# Mutating a minibinder against a bacterial immunity protein

The target is immunity protein 8 of a bacterial polymorphic toxin system.

Target sequence: MFVRAELRSLFSSDVDDLRSYSSAESFRVTVRAMIGPKGEPGEESFDFDVCSPAWLADELGRRPLIAGRCRLFMAQFSYEAVEGYVLQQIAGATGDDWGEVAAKLSRWAYWEFEDYVVSPGC

Starting binder: KVDKEILAALEKLLKRMLKYRNNKEILEKYYEKAIDVIKKNGLDTDHKLVKYYIERLKVYKERFLQ

Computed backbone of the complex, before any changes:
């Protein structure tokens, strides 16, 4: 069986409206992508931070290192660019069942159930 | 319109439900705490993030409590 992913919604609790969010030079916004199997009901959350290089520089001034997993860097926040990135990741994530697809999505985002499954993506 | 600290508390409680998913008694305690936060703070149930957490609490309850 061949399962594909579909983006249901893309939002953040950090900002009131992600589509109209206008970033400062230094920003970090947690983005939640609700993704489910194409043609089937249901959705699960896949979270990542969208960060500016200025934010990274500030954080590295306060701590010696920052891990890169589940982080997307851009100089200026663009909803369209973030959505395009998510759609690109989704297009590459197919499998025999939803669990396999979700595990592939977890390579670039934190999957809400990844600690529950036997083979997490990262 | 909705206090971000309260939304962060709901997120934390949802994560607690997931952490304790294999202990139905503890999971139910966190579910009830989250419902109490919504009621106690009179959260606007028409707000999209409030709707989101209400729905996710139901999804987690159904998935792990049967």
């Amino acid at each position: 069986m061949f399962v594909r992913a579909e983006l249901r919604s893309l939002f953040s609790s950090d900002v009131d409206d992600l589509r109209s969010y206008s970033s400062a030079e230094s920003f970090r916004v947690t983005v939640r992508a609700m993704i489910g199997p194409k043609g089937e009901p249901g959705e699960e959350s896949f979270d990542f931070d969208v960060c500016s290089p200025a934010w990274l520089a500030d954080e590295l001034g306060r701590r010696p290192l920052i891990a890169g997993r589940c982080r997307l860097f851009m100089a200026q926040f663009s909803y369209e660019a973030v959505e395009g990135y998510v759609l690109q990741q989704i297009a590459g994530a197919t499998g025999d069942d939803w669990g396999e697809v979700a595990a592939k999505l977890s390579r670039w985002a934190y999957w809400e159930f990844e600690d529950y499954v036997v083979s997490p993506g990262c | 319109k909705v206090d971000k600290e309260i939304l962060a508390a709901l997120e934390k409680l949802l994560k607690r439900m997931l952490k304790y998913r294999n202990n139905k008694e503890i999971l139910e305690k966190y579910y009830e705490k989250a419902i109490d936060v919504i009621k106690k703070n009179g959260l606007d149930t028409d707000h999209k993030l409030v709707k989101y957490y209400i729905e996710r609490l139901k999804v987690y309850k159904e998935r792990f409590l049967q």

All structures and binding effects here are computed predictions, not lab measurements.

## K to R at position 4, L to S at position 49

This variant is predicted to roughly preserve affinity. Binder R4 keeps lysine's hydrogen bond to the backbone of target D14 and adds packing there, while the smaller S49 rests on target S13 instead of F11. The starting design remains the running best.

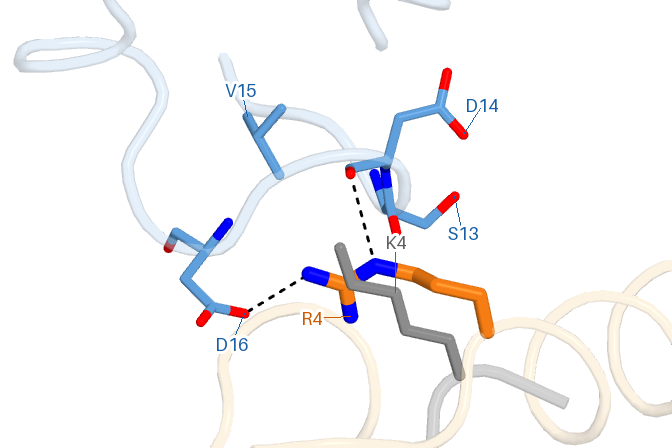
K to R at position 4 beside target S13, D14, V15 and D16, with the old side chain gray, the new one orange and the target blue. Only one of the repeated predictions is pictured each time, with dashes for its possible hydrogen bonds; the description keeps to bonds found in a majority of the models.

## R to L at position 56, Y to F at 60, F to Y at 64

The modelled interaction is weakened. On binder helix 3, R56 loses its salt bridge to target E112 and its hydrogen bond to the E43 backbone, and binder Y60 loses the hydroxyl that bonds to E112. The binder docks differently, with none of the new side chains in steady contact. Losing those polar anchors is a plausible cause, though position 64 may contribute.

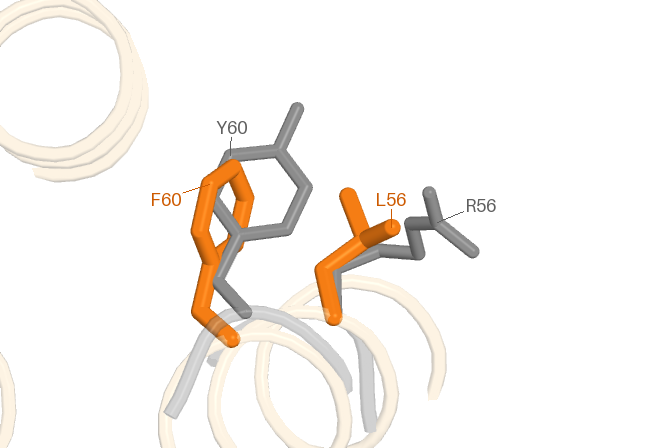
R to L at position 56 and Y to F at 60, with the old binder overlaid on the new pose.

## I to L at position 38, K to E at position 58

Following these mutations, the predicted complex is less stable. Neither position steadily touches the target, before or after. However, binder E55 now lies near target E43, so making helix 3 more negative may add repulsion.

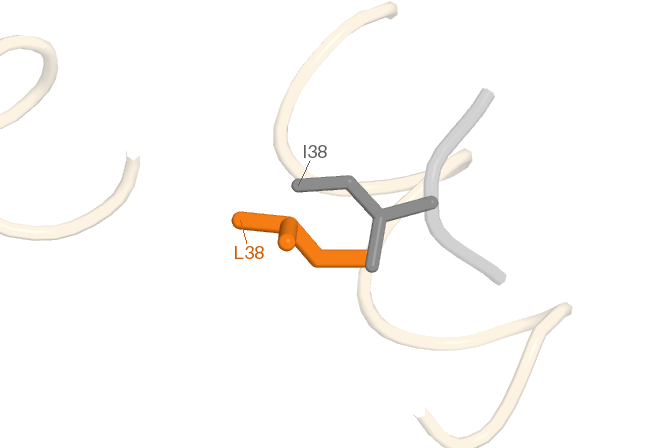
I to L at position 38, with no target residue close enough to show.

## E to Y at position 11, R to W at 21, Y to K at 60

Predicted binding appears greatly diminished, and no reliable docked arrangement emerges. In the running best, binder E11 pairs with target R32, binder R21 lies against target Y116, and binder Y60 engages target E112 and F113. All change together, so their costs cannot be separated.

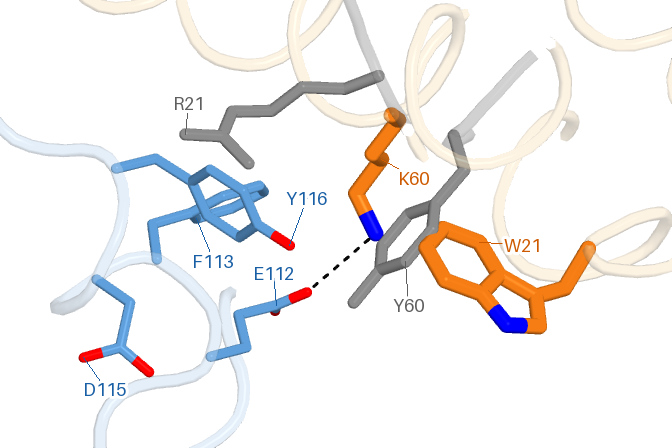
Y to K at position 60 and R to W at 21, with target E112, F113, D115 and Y116.

## K to Q at position 48, L to S at 49, Y to F at 52

This variant is predicted to enhance affinity and becomes the running best. Binder Q48 packs against target F11, where lysine has no steady contact, while S49 only grazes the surface. Binder F52 gives up tyrosine's hydrogen bond to target R32, but keeps its packing with F11, R32 and M34 and adds S45.

A plain aromatic ring plausibly suits this partly nonpolar strand surface, though no mutation is isolated. Helix 1 also gains packing, including binder L7 against target S13.

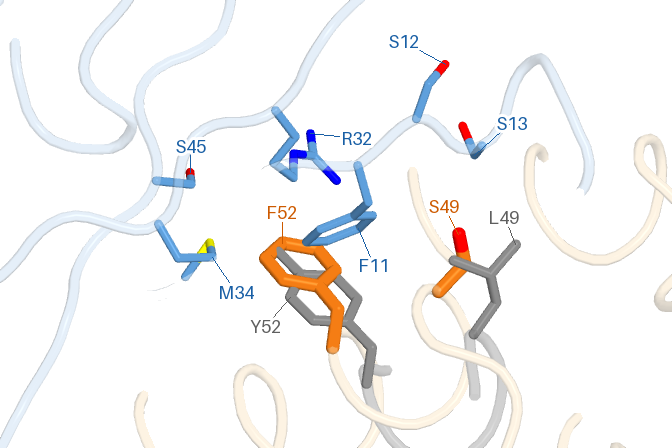
Y to F at position 52 and L to S at 49, with target F11, S12, S13, R32, M34 and S45.

## K to R at position 4, E to A at 5, N to D at 23, Q to N at 48

The computed interaction is weakened. Binder R4 gains a salt bridge to target D16, and positions 5 and 23 stay off the interface. But binder N48, one methylene shorter than glutamine, no longer reaches target F11, and binder L7 leaves target S13. The lost packing may outweigh the new charge pair.

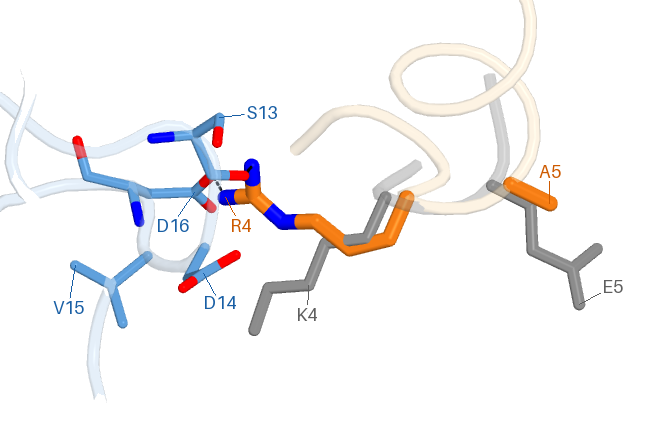
K to R at position 4 and E to A at 5, with target S13 through D16.

## H to N at position 47, S to Y at position 49

After these mutations, the complex is expected to be less stable. Binder N47 loses a faint contact with target D16, while binder Y49 covers target F11, S12 and S13 and hydrogen-bonds to the S12 and V15 backbones. Meanwhile, binder K4, L7 and Q48 all lose packing, suggesting that the bulky ring gains its contacts at its neighbors' expense.

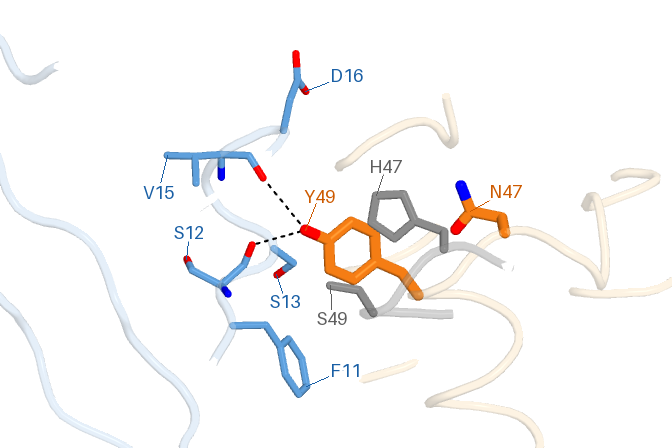
S to Y at position 49 and H to N at 47, with target F11, S12, S13, V15 and D16.

## K to R at position 4, K to Q at 19, Q to D at 48, K to E at 58

Modelled binding appears diminished. Binder D48 still meets target F11, and position 19 still skims target Y116, but position 4 loses its hydrogen bond to target D14. As in the earlier E58 variant, binder E55 approaches target E43, again suggesting that extra negative charge on helix 3 is unhelpful.

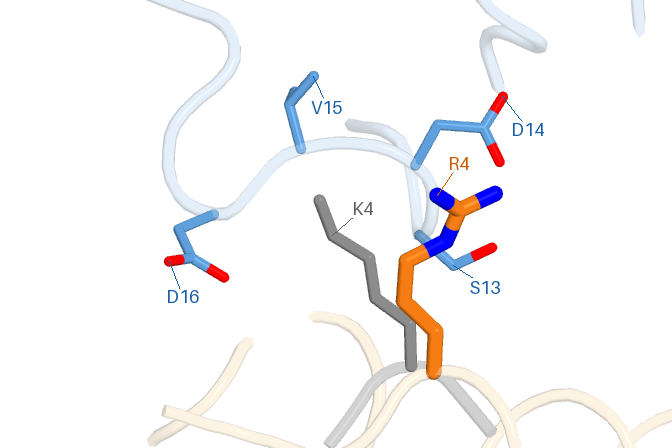
K to R at position 4, with target S13 through D16.

## K to I at position 4, L to V at 18, R to K at 56

This variant is predicted to lower affinity sharply, and its placement is uncertain. Binder I4 cannot replace lysine's hydrogen bond to target D14, and V18 has less reach toward target F113 and Y116. Binder K56 keeps the charge but may fail to span target E43 and E112 as arginine's broad tip does.

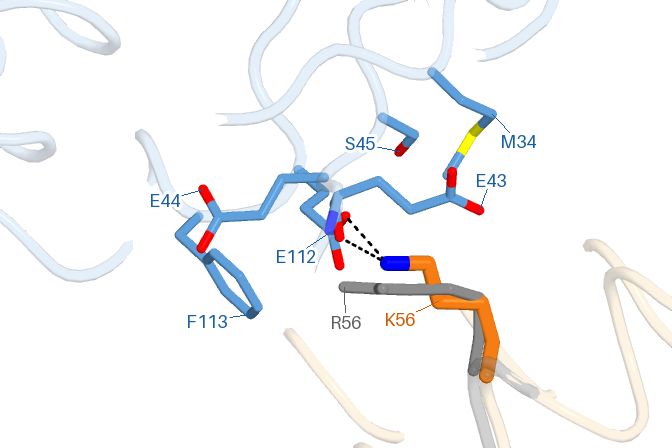
R to K at position 56, with target M34, E43, E44, S45, E112 and F113.

## K to S at position 1, K to R at 4, A to K at 9, H to N at 47

The predicted interaction is strengthened, and all these mutations join the running best. Binder R4 holds target D14 just as lysine does. Position 1 still brushes target D16, position 47 stops doing so, and position 9 has no steady contact. These contacts do not explain the gain, and both R4 and N47 also occur in variants that fare worse.

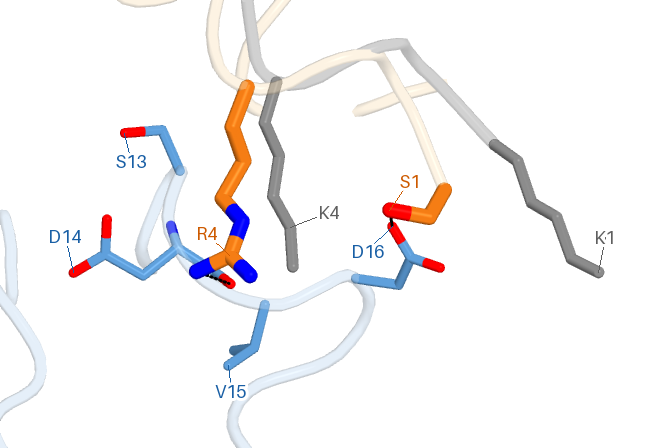
K to R at position 4 and K to S at 1, with target S13 through D16.

## Q to D at position 48, Y to V at 53, L to I at 65, Q to D at 66

Following these mutations, the computed complex is far less stable, with no dependable binding geometry. In the running best, binder Y53 hydrogen-bonds to target R32, which a valine side chain cannot do. Binder D48 puts a charge where glutamine meets target F11. Either could matter, and positions 65 and 66 cannot be excluded despite starting outside the interface.

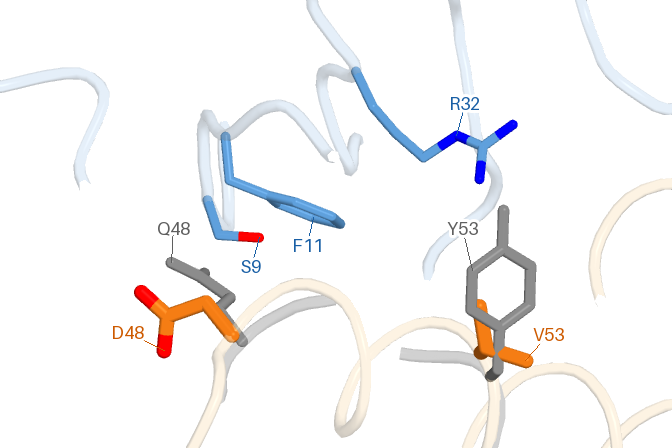
Q to D at position 48 and Y to V at 53, overlaid on the earlier pose, with target S9, F11 and R32.

## L to N at position 18, Q to N at position 48

Binding appears much diminished in the prediction. Binder L18 lies against the rings of target F113 and Y116. Asparagine keeps F113 and bonds to the target E112 backbone, but loses Y116, suggesting that this aromatic patch prefers a hydrophobic partner. As before, binder N48 misses target F11 and binder L7 leaves target S13.

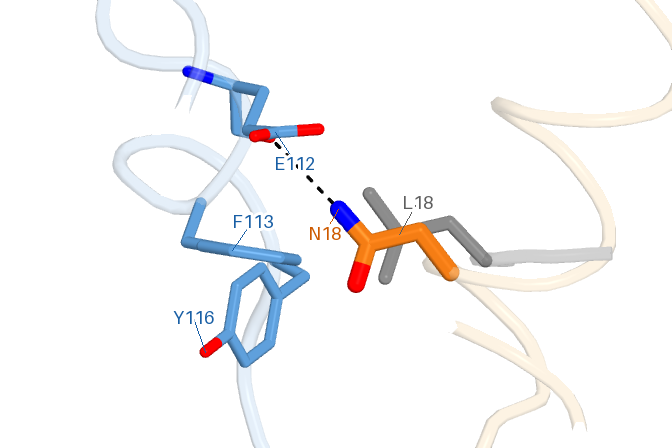
L to N at position 18, with target E112, F113 and Y116.

## Q to M at position 48, R to S at 56, Y to F at 60

This variant is expected to lower affinity greatly. The binder shifts to another pose, in which none of the mutated positions holds a steady contact, so their links to target F11, E43, E112 and F113 disappear. Replacing binder R56 and Y60 together again changes the docking, which suggests that their shared grip on target E112 helps orient the binder.

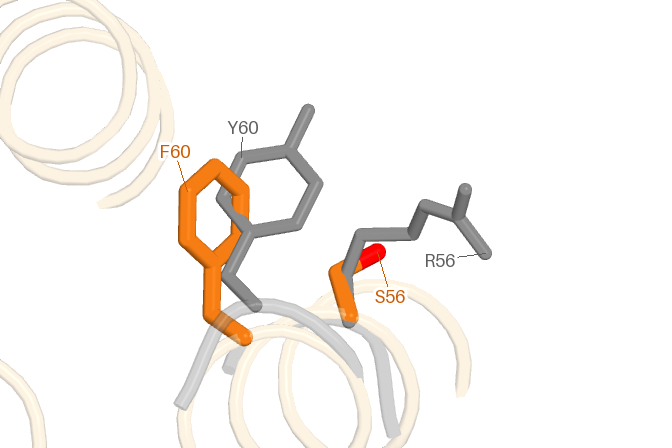
R to S at position 56 and Y to F at 60, with the old binder overlaid on the new pose.

## R to S at position 4, L to I at 7, F to W at 52, F to I at 64

The modelled interaction is severely weakened, and the binder cannot be placed reliably. The mutations alter side chains that meet target D14, S13, the F11 and M34 patch, and F113, respectively. Binder S4 may be too short and W52 too large, but the cause is unresolved.

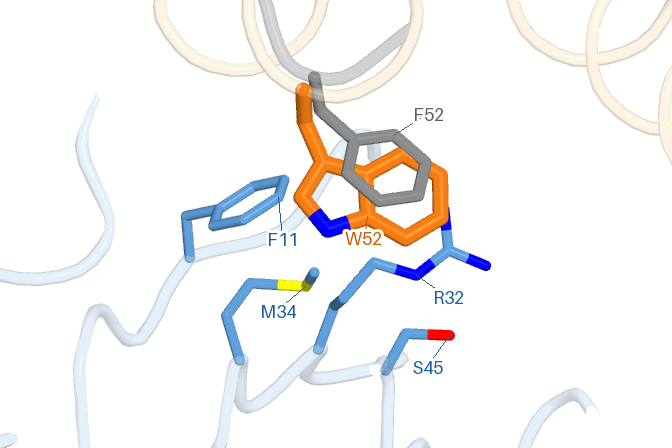
F to W at position 52, overlaid on the earlier pose, with target F11, R32, M34 and S45.

## E to Q at position 11, F to W at 52, Y to K at 60

After these mutations, the predicted complex is far less stable and has no well-defined pose. Neutral binder Q11 cannot form glutamate's salt bridge to target R32, and W52 may again crowd its site. Binder K60 complements target E112 in charge but offers no ring to target F113.

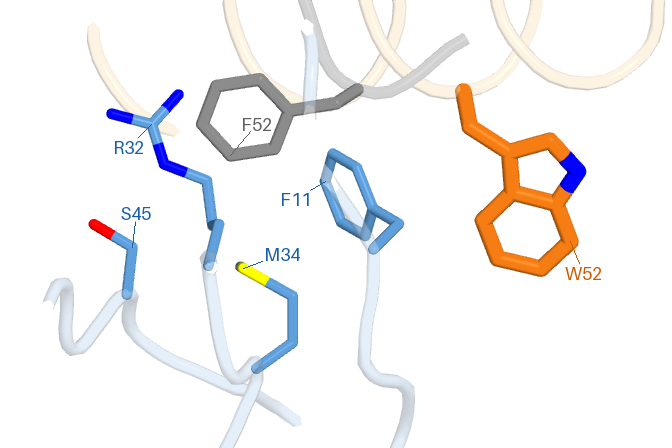
F to W at position 52, superimposed on the earlier pose beside target F11, R32, M34 and S45.

## S to M at position 49, F to Y at 52, Y to D at 53, R to K at 63

Computed binding appears greatly diminished, with no trustworthy docking. Binder M49 adds bulk near target S13, D53 replaces a tyrosine that bonds to target R32, and K63 may not reproduce arginine's contacts with target E44 and F113. Binder Y52 seems a less likely culprit, since the starting design docks with it.

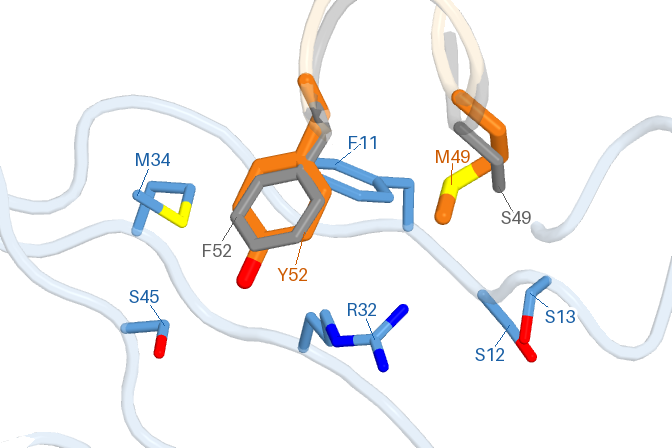
F to Y at position 52 and S to M at 49, with target F11, S12, S13, R32, M34 and S45.

## I to L at position 38, I to K at position 54

This variant is predicted to enhance affinity, and both mutations are kept. Neither position contacts the target steadily, before or after, but binder S49 gains a hydrogen bond to the backbone of target S12. The effect is presumably indirect. Binder L38 fares worse alongside E58 and better alongside K54, which fits a preference for positive charge on helix 3, although the backgrounds differ.

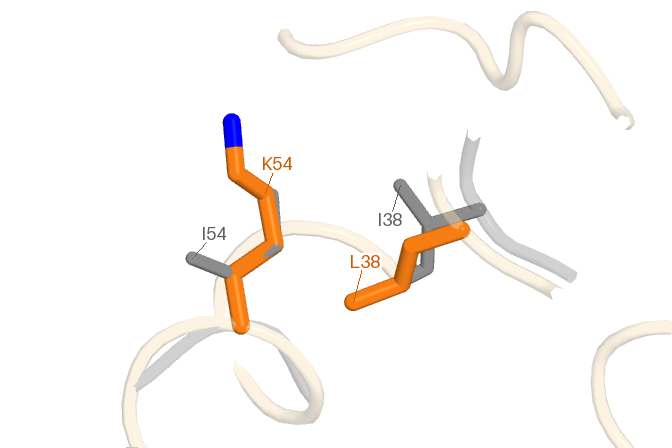
I to L at position 38 and I to K at 54, with no target residue close enough to show.

## What this target wants from a binder

That last variant is the best overall, with a confidently modelled interface and far better predicted binding than the start.

Final binder: SVDREILAKLEKLLKRMLKYRNNKEILEKYYEKAIDVLKKNGLDTDNQSVKFYKERLKVYKERFLQ

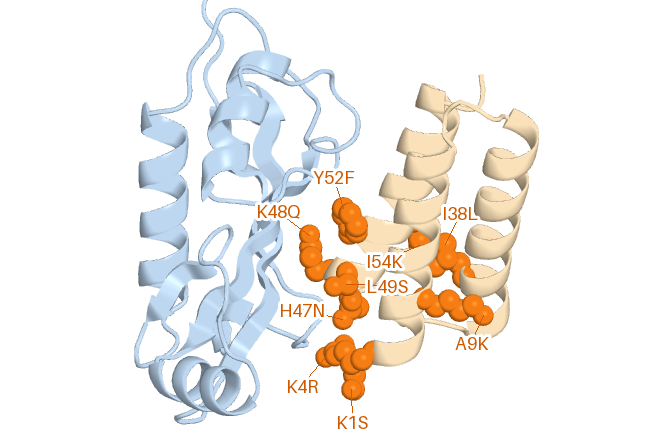
The final complex, with the target pale blue, the binder pale orange and side chains that differ from the start as orange spheres.

The predictions favor an interface carried by binder helices 1 and 3, although each residue preference is inferred from grouped mutations. On helix 3, keep R56 and Y60 to bond with target E112, and R63 to pair with target E44. Around target F11 and the adjoining loop, the favored binder combination is a glutamine long enough to reach from 48, a small serine at 49 and phenylalanine at 52.

On helix 1, a long cationic side chain at 4 suits target D14 and D16, leucine at 7 meets target S13, and an acid at 11 pairs with target R32. Hydrophobic binder L18 covers target F113 and Y116, with binder R21 also resting on Y116.

The predictions argue against replacing binder R56 and Y60 together, shortening 18 or 48, putting bulky residues at 49 or tryptophan at 52, losing Y53, and making helix 3 more acidic.